Sequence edits to a nanobody directed at FhuF

The target was the siderophore-iron reductase FhuF from Bacillaceae, modeled with this sequence: MSRVSLTAEETEMLRSFRFLTERPEECELISASQLINGVGMEAFIQKYSGKIGSEDKKVLSSLLLKRYAFAAVISLFSFSVFNKRLNVSPDNVFLADGEKNGLWMPGFYFQDQDASEVIDRESEREEVAKEVFRDHVFPLIETAKKAGNISDLITWENVAIYLFWVYEVLIHQEELGHARERMEEDFRWLLKESNAALFGPYQKNPLGRFHSEKQFVAEQDSVLRVRKTCCFSYKLRGGEALRCSTCPQTCNVKQRKGVR

The starting nanobody, numbered sequentially rather than by an antibody scheme, was: QVQLQESGGGLVQAGGSLRLSCAGSGRTDFIEIMAWFRQAPGKEREFVSSINTLDGSIVYRDSVKGRFTIARDNAANAVYLQMNSLKPEDTAVYYCAARDMLDGTIYWGQGTQVTVSS

Here is the predicted structure of the unmutated complex.
């Protein structure tokens, strides 16, 4: 396997997902290995409650998963778009504390940022999925669930929404045209029920559960996938600007009122 | 970069209606939230309504529920605020805002004045 560096263009694309190219000197780094430890997750939530915008552990854990979804996005995007594997091991991934516009928006620092070129896509795709989900995101979800007393459904939907956005919306950008077919193949494969075990000890694919049919939403004049669970974001305090909630006001997602 | 341009403000009698428009241009693919805020003279800017472009959720400030309706035209990258049963308390400069899902950048329009006379 040849080790390769990401190109400047590839790195710039990943920066959109809060990928950090340099170790930040002024902020505290928290290894993913510490977050997949229950004591470490509890300590993180207690320490960062003010920066996350709530002291409610359920809200904090939900927000953490929304932000952390982009660690999975970074790795899967590199695999599907660049045909390169990043080292997504919890020992190699660090969360860098960050705030923008009153919102907690952490960066992701990969200590070893070298990649490997993908040669056998079928076998390597399976390995990447396991490394991203079963060996990283799933253990983190387990500690976050316990610390925040939130359900599997909330946690996985918080991750799923952004993955679905990448593979169903972002995919249509012109600069991704060269990889579009590969992205479609990888996404279909990722959602197969036969792949449920790559996400953790699941009989049903936890991402596939939220891949519901899109519905026409008259208020947006578009076809969207309506969220099934409450992410609790509406309970967050804003920064210096007036607070703005990004979730439904209730913990139950409402169905569309009209159908076309 | 995203640019936002509001229109549709004006003077209206109490009980009347106005429809505000906000046209967005630029790289709008990364916008998760489009929203309306307002600022009355001498007061802090306050949230009015928002629409989430990814999951379809809509939020209203309690004082405008049932009177205001937010809608989006995805093809035009535009958001609208239909304001009915207007009250003098609704007098403010109304701002369109859009928030980037990835880094939290908030883009603001320049605002449009709404004045509700008794």
């Amino acid at each position: 396997m040849s080790r390769v560096s990401l190109t400047a263009e590839e790195t710039e694309m990943l920066r959109s997902f809060r990928f950090l190219t340099e170790r930040p000197e002024e902020c505290e780094l928290i290894s993913a290995s510490q977050l997949i430890n229950g004591v470490g997750m509890e300590a993180f939530i207690q320490k960062y409650s003010g920066k996350i915008g709530s002291e409610d552990k359920k809200v904090l854990s939900s927000l953490l998963l929304k932000r952390y979804a982009f660690a999975a996005v970074i790795s899967l995007f590199s695999f599907s778009v660049f045909n390169k594997r990043l080292n997504v091991s919890p020992d190699n991934v660090f969360l860098a504390d960050g705030e923008k516009n009153g919102l907690w928006m952490p960066g992701f620092y990969f200590q070893d940022q070298d990649a490997s070129e993908v040669i056998d896509r079928e076998s390597e795709r399976e390995e990447v999925a396991k490394e991203v989900f079963r060996d990283h995101v799933f253990p983190l979800i387990e500690t976050a669930k316990k610390a925040g007393n939130i359900s599997d459904l909330i946690t996985w939907e918080n991750v799923a929404i952004y993955l679905f956005w990448v593979y169903e919306v972002l995919i249509h950008q012109e600069e991704l045209g060269h990889a579009r077919e590969r992205m479609e193949e990888d996404f279909r494969w990722l959602l197969k029920e036969s792949n449920a075990a790559l996400f953790g000890p699941y009989q049903k694919n936890p991402l596939g559960r939220f891949h519901s049919e899109k519905q026409f939403v008259a208020e947006q004049d578009s076809v969207l996938r309506v969220r099934k669970t409450c992410c609790f974001s509406y309970k967050l305090r804003g920064g210096e600007a007036l607070r703005c909630s990004t979730c439904p006001q209730t913990c139950n997602v409402k169905q569309r009122k009209g159908v076309r | 970069q995203v640019q936002l341009q509001e229109s549709g403000g004006g003077l209206v009698q109490a009980g009347g209606s106005l429809r505000l428009s906000c046209a967005g241009s630029g790289r709008t693919d990364f916008i998760e939230i489009m929203a309306w805020f307002r600022q009355a003279p001498g007061k802090e800017r306050e949230f009015v309504s928002s629409i989430n472009t990814l999951d379809g959720s809509i939020v209203y400030r309690d004082s405008v529920k049932g009177r205001f309706t937010i809608a989006r035209d995805n093809a035009a990258n535009a958001v609208y605020l239909q304001m009915n049963s207007l009250k003098p308390e609704d007098t403010a400069v109304y701002y369109c805002a859009a928030r980037d899902m990835l880094d939290g950048t908030i883009y603001w329009g320049q605002g449009t004045q709404v004045t509700v006379s008794s």

All structures and outcomes were computed rather than measured, so every effect on binding is a prediction.

The first trial, Ile33Leu in CDR1, was predicted to be neutral. Isoleucine had only grazed target Thr246, whereas leucine rested against target Leu242. The pose shifted, and new contacts were accompanied by losses, including those of binder Leu54 with target Ile161 and Tyr162. The starting design remained the template, the running best on which each edit was made.

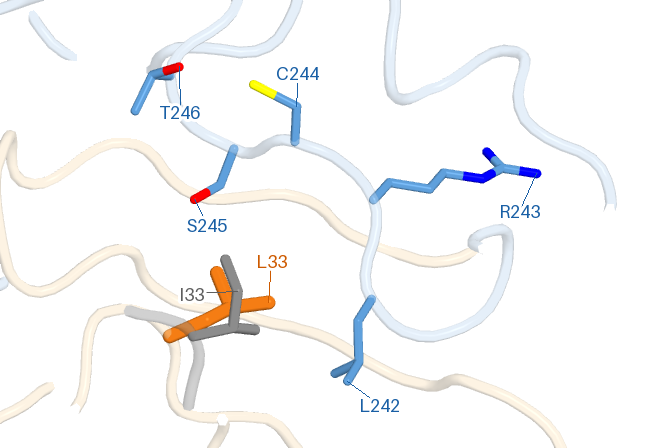
Ile33Leu near target Leu242 and Thr246, with the old side chain in gray, the new one in orange and target residues in blue. In every panel, a dashed line is a polar contact in that particular model; some don't hold up in repeat predictions, and the text doesn't count them.

Asp55Leu, in CDR2, was inferior by the score and was discarded. The aspartate had lain against target Arg227, a positively charged neighbor suited to an acidic side chain. The leucine variant could not be placed reliably, so its contacts offered no explanation.

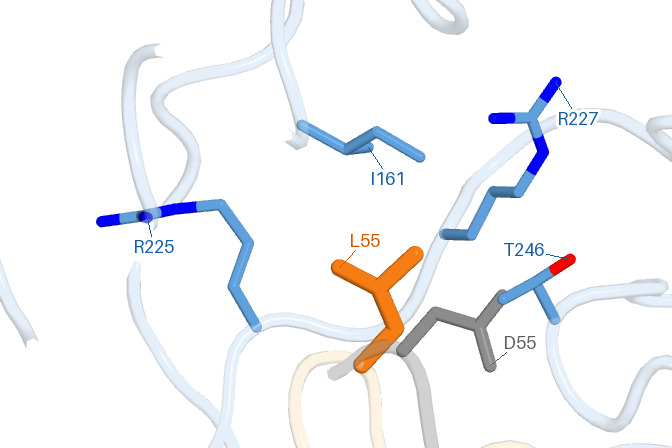
Asp55Leu with target Ile161, Arg225 and Arg227.

Ile33Tyr was predicted to boost binding and became the template. In place of isoleucine's marginal contact, tyrosine hydrogen-bonded to target Lys66 and packed against Ala241 and Leu242. Binder Glu32, Phe47 and Arg99 also gained contacts. Since leucine had reached target Leu242 without benefit, the advantage probably came from the longer reach of the ring or from its hydroxyl.

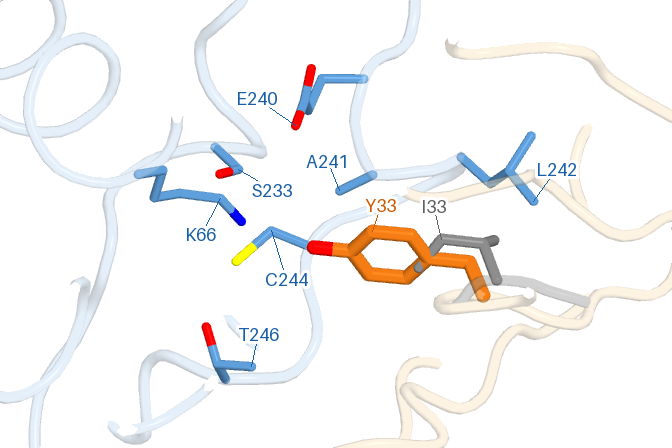
Ile33Tyr with target Lys66, Ala241 and Leu242.

Phe30Trp, also in CDR1, was predicted to be deleterious and was not kept. Tryptophan preserved phenylalanine's packing against target Trp165 and Leu170 and added Ser16 and Phe17. However, binder Ala35, Phe47 and Arg99 lost contacts with the target loop spanning Gly239 to Arg243, suggesting that the larger ring was accommodated at the expense of the fit elsewhere.

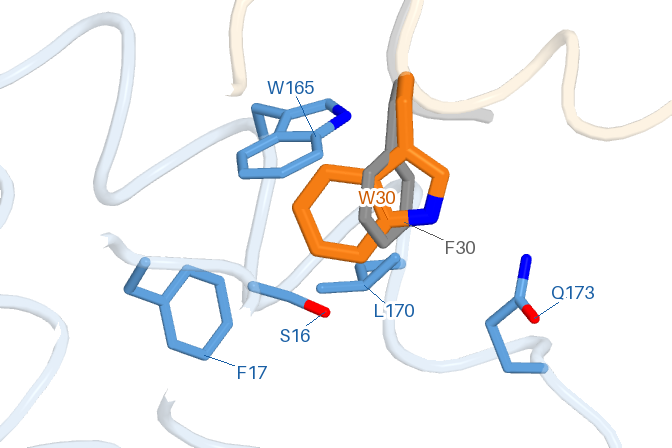
Phe30Trp with target Ser16, Phe17, Trp165 and Leu170.

The CDR3 edit Leu102Thr was superior by the score and was carried forward. Threonine gave up leucine's contacts with target Phe17 and Trp165 but retained those with Ser16 and Phe70, along with a backbone hydrogen bond to Arg18. Binder Arg27 gained a hydrogen bond to target Ser16. A like-charge pairing of binder Asp73 with target Asp221 disappeared, as did a salt bridge from binder Asp103 to target Lys100. A smaller, polar residue may have better suited the surroundings of target Ser16.

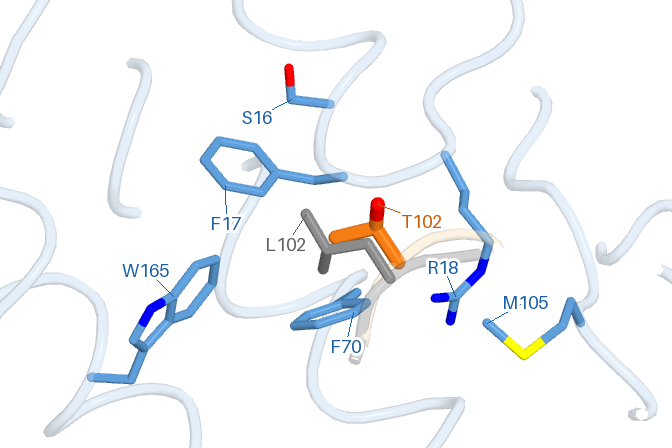
Leu102Thr with target Ser16, Phe17, Arg18, Phe70 and Trp165.

Arg27Gln, in CDR1, was predicted to be neutral, leaving the template unchanged. Glutamine lost the hydrogen bond to target Ser16 and found no lasting partner, while binder Asp29 gained a bond to target Gln173. The arginine's bond therefore appeared dispensable.

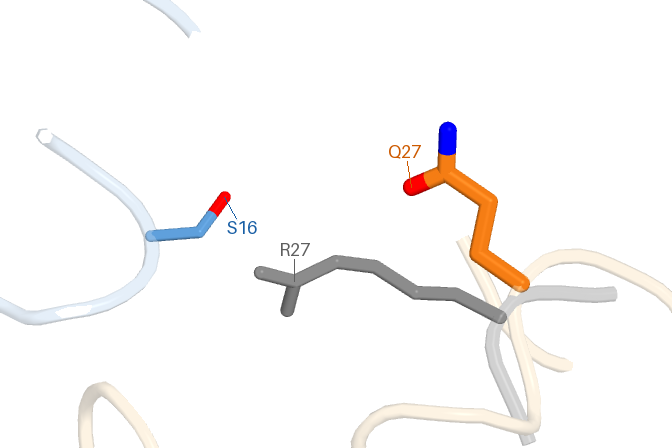
Arg27Gln beside target Ser16.

The paired edit Asp29Ser/Thr102Leu was predicted to diminish binding, and neither change was retained. In CDR1, serine kept aspartate's backbone hydrogen bond to target Trp165 and exchanged packing against Val169 for a hydrogen bond to Gln173. Leucine recovered its earlier contacts, but the pose moved, separating binder Phe30 from target Ser16 and binder Val59 from target Arg243. The result agreed with the earlier preference for threonine, although the serine's own effect was not isolated on this template.

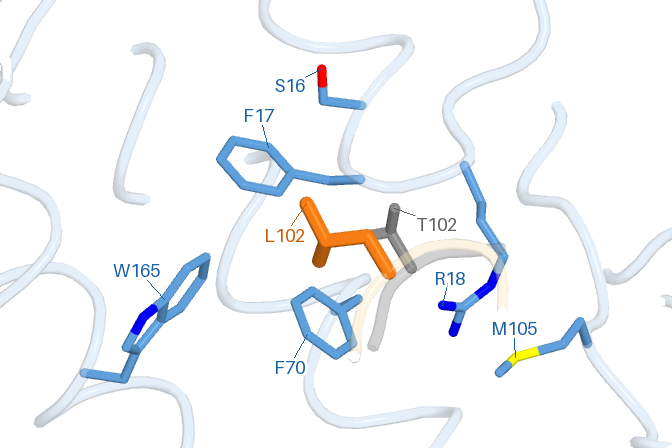
Thr102Leu with target Ser16, Phe17, Arg18, Phe70 and Trp165.

Asp55Ala was inferior to the template by the score. Alanine lost the contact with target Arg227, the pose shifted, and binder Ile58 parted from target Gln220. With both a large and a small nonpolar replacement disfavored, the negative charge near that arginine plausibly mattered.

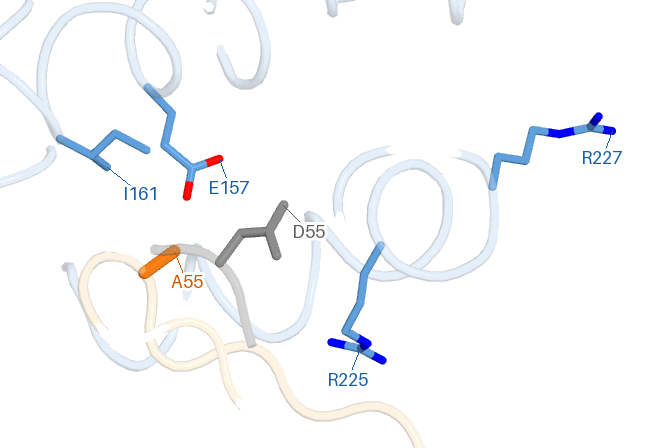
Asp55Ala with target Glu157, Arg225 and Arg227.

At the adjacent CDR2 position, Leu54Asn was predicted to be strongly deleterious. Leucine had nestled against Ile161, Tyr162 and Trp165, a hydrophobic patch on a target helix, whereas asparagine only brushed Ile161 and Arg225. New backbone hydrogen bonds from elsewhere in the binder to target Glu219 and Gln220 did not compensate. The polar amide was probably a poor match for this nonpolar surface.

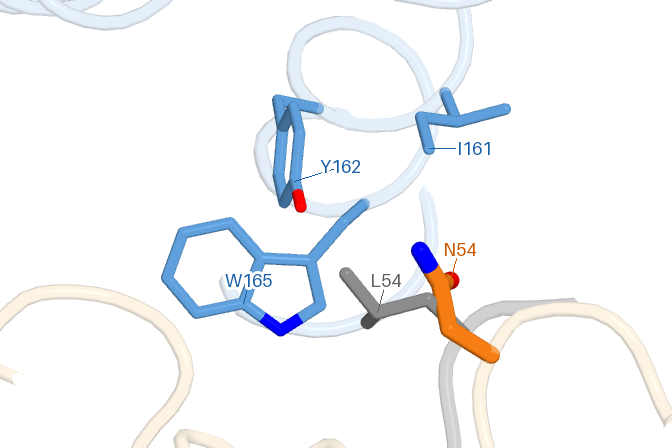
Leu54Asn with target Ile161, Tyr162 and Trp165.

Met101Ala, in CDR3, was predicted to diminish binding sharply and was also rejected. Methionine had spanned target Phe70, Tyr162 and Trp165, of which alanine reached only Trp165. Binder Glu32 also lost its salt bridge to target Lys66 and its packing against Tyr162. A long, flexible hydrophobic side chain seemed necessary to fill the space among these aromatic rings.

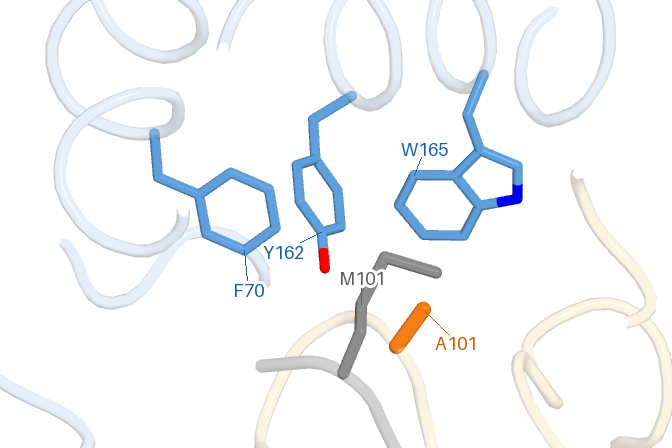
Met101Ala with target Phe70, Tyr162 and Trp165.

Arg99Lys, in the same loop, was about level with the template by the score and was not adopted. Lysine maintained arginine's contact with target Leu103, added packing against Glu240 and Leu242, and formed both a salt bridge with Glu240 and a hydrogen bond to its backbone. The contacts did not explain why these additions brought no gain.

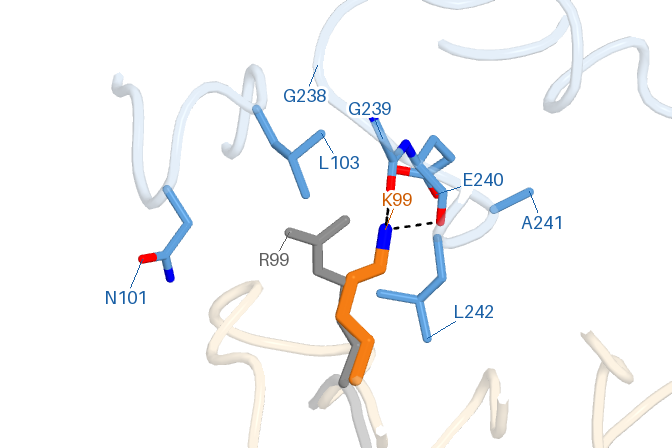
Arg99Lys with target Leu103, Glu240 and Leu242.

Asp103Tyr, also in CDR3, was predicted to be beneficial and entered the template. The backbone hydrogen bond to target Asn101 persisted, and the ring added packing against Arg18 and Lys100. Binder Met101 gained a backbone hydrogen bond to target Arg18, while binder Thr102 left target Phe70. Aromatic rings sit well against long, positively charged side chains, which may account for the gain.

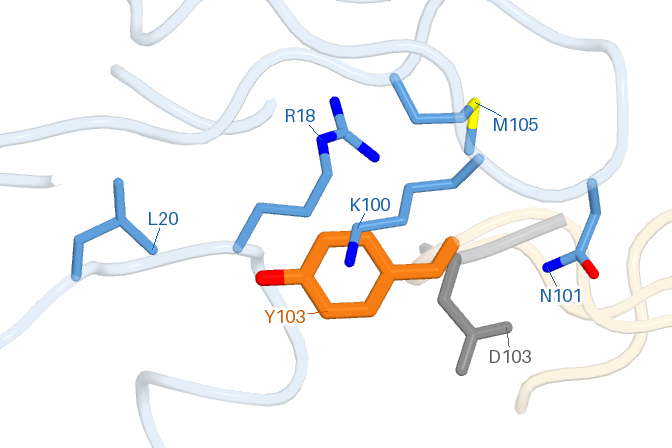
Asp103Tyr with target Arg18, Lys100 and Asn101.

Arg99Asn was predicted to diminish binding and was set aside. In the current template, arginine hydrogen-bonded to the backbone of target Asn101 and Gly239 and lay against Leu103 and Leu242. Asparagine scarcely reached the two leucines, the pose changed, and binder Tyr33 lost its contacts with target Glu240. Because lysine had been tolerated, the position appeared to need length, positive charge or both.

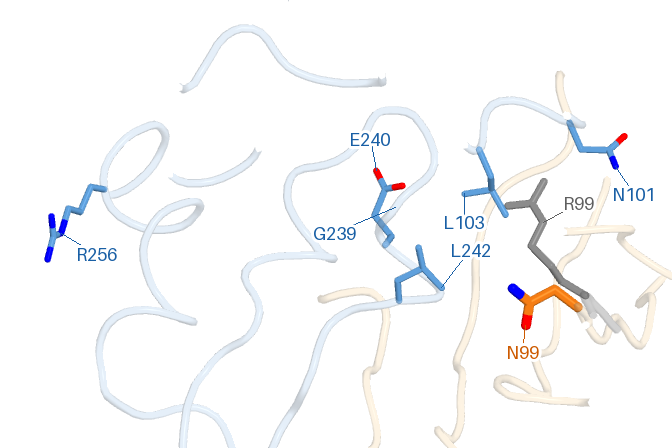
Arg99Asn with target Asn101, Leu103, Gly239 and Leu242.

Asp29Ala/Ile58Val was superior by the score, and both edits were kept. Alanine preserved the backbone hydrogen bond to target Trp165 and packed against Gln173, to which aspartate had hydrogen-bonded. In CDR2, valine made glancing contact with target Gln220, where isoleucine had lacked a stable partner. Binder Arg99 gained a hydrogen bond to the backbone of target Glu240. These modest changes did not clearly explain the gain, and neither edit could be credited alone.

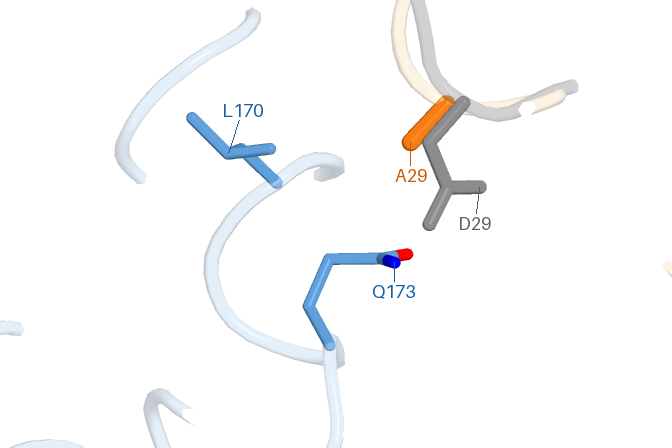
Asp29Ala with target Leu170 and Gln173.

The best design overall carried Asp29Ala/Ile33Tyr/Ile58Val/Leu102Thr/Asp103Tyr. It was far superior to the start by the score, and its interface was predicted with confidence. Its sequence was: QVQLQESGGGLVQAGGSLRLSCAGSGRTAFIEYMAWFRQAPGKEREFVSSINTLDGSVVYRDSVKGRFTIARDNAANAVYLQMNSLKPEDTAVYYCAARDMTYGTIYWGQGTQVTVSS

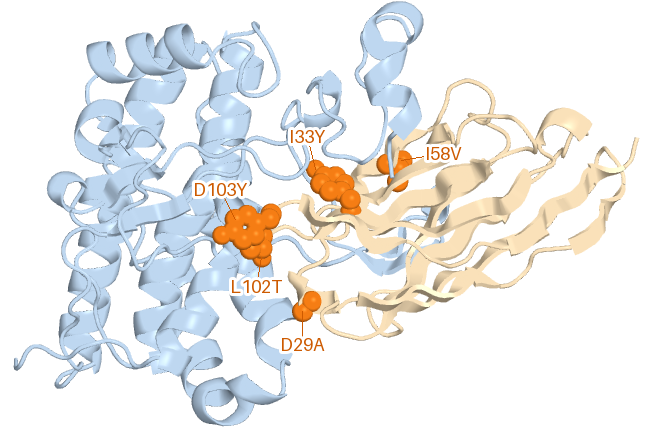
The final complex, with the target in pale blue, the binder in pale orange and the side chains that differ from the start as orange spheres.

Taken together, the predictions favored a binder that covered the hydrophobic surface around target Tyr162 and Trp165 with leucine at position 54, methionine at 101 and phenylalanine at 30. Around this core, they favored tyrosine at 33 against the target loop bearing Ala241 and Leu242, tyrosine at 103 against target Arg18 and Lys100, and the small, polar threonine at 102 beside target Ser16. They also supported keeping aspartate at 55 near target Arg227 and a long, basic side chain at 99, while binder Ala29 and Val58 were supported only as a pair. The changes most strongly disfavored were a polar residue at 54 and truncation at 101, followed by a larger ring at 30, nonpolar residues at 55 and a short, neutral side chain at 99.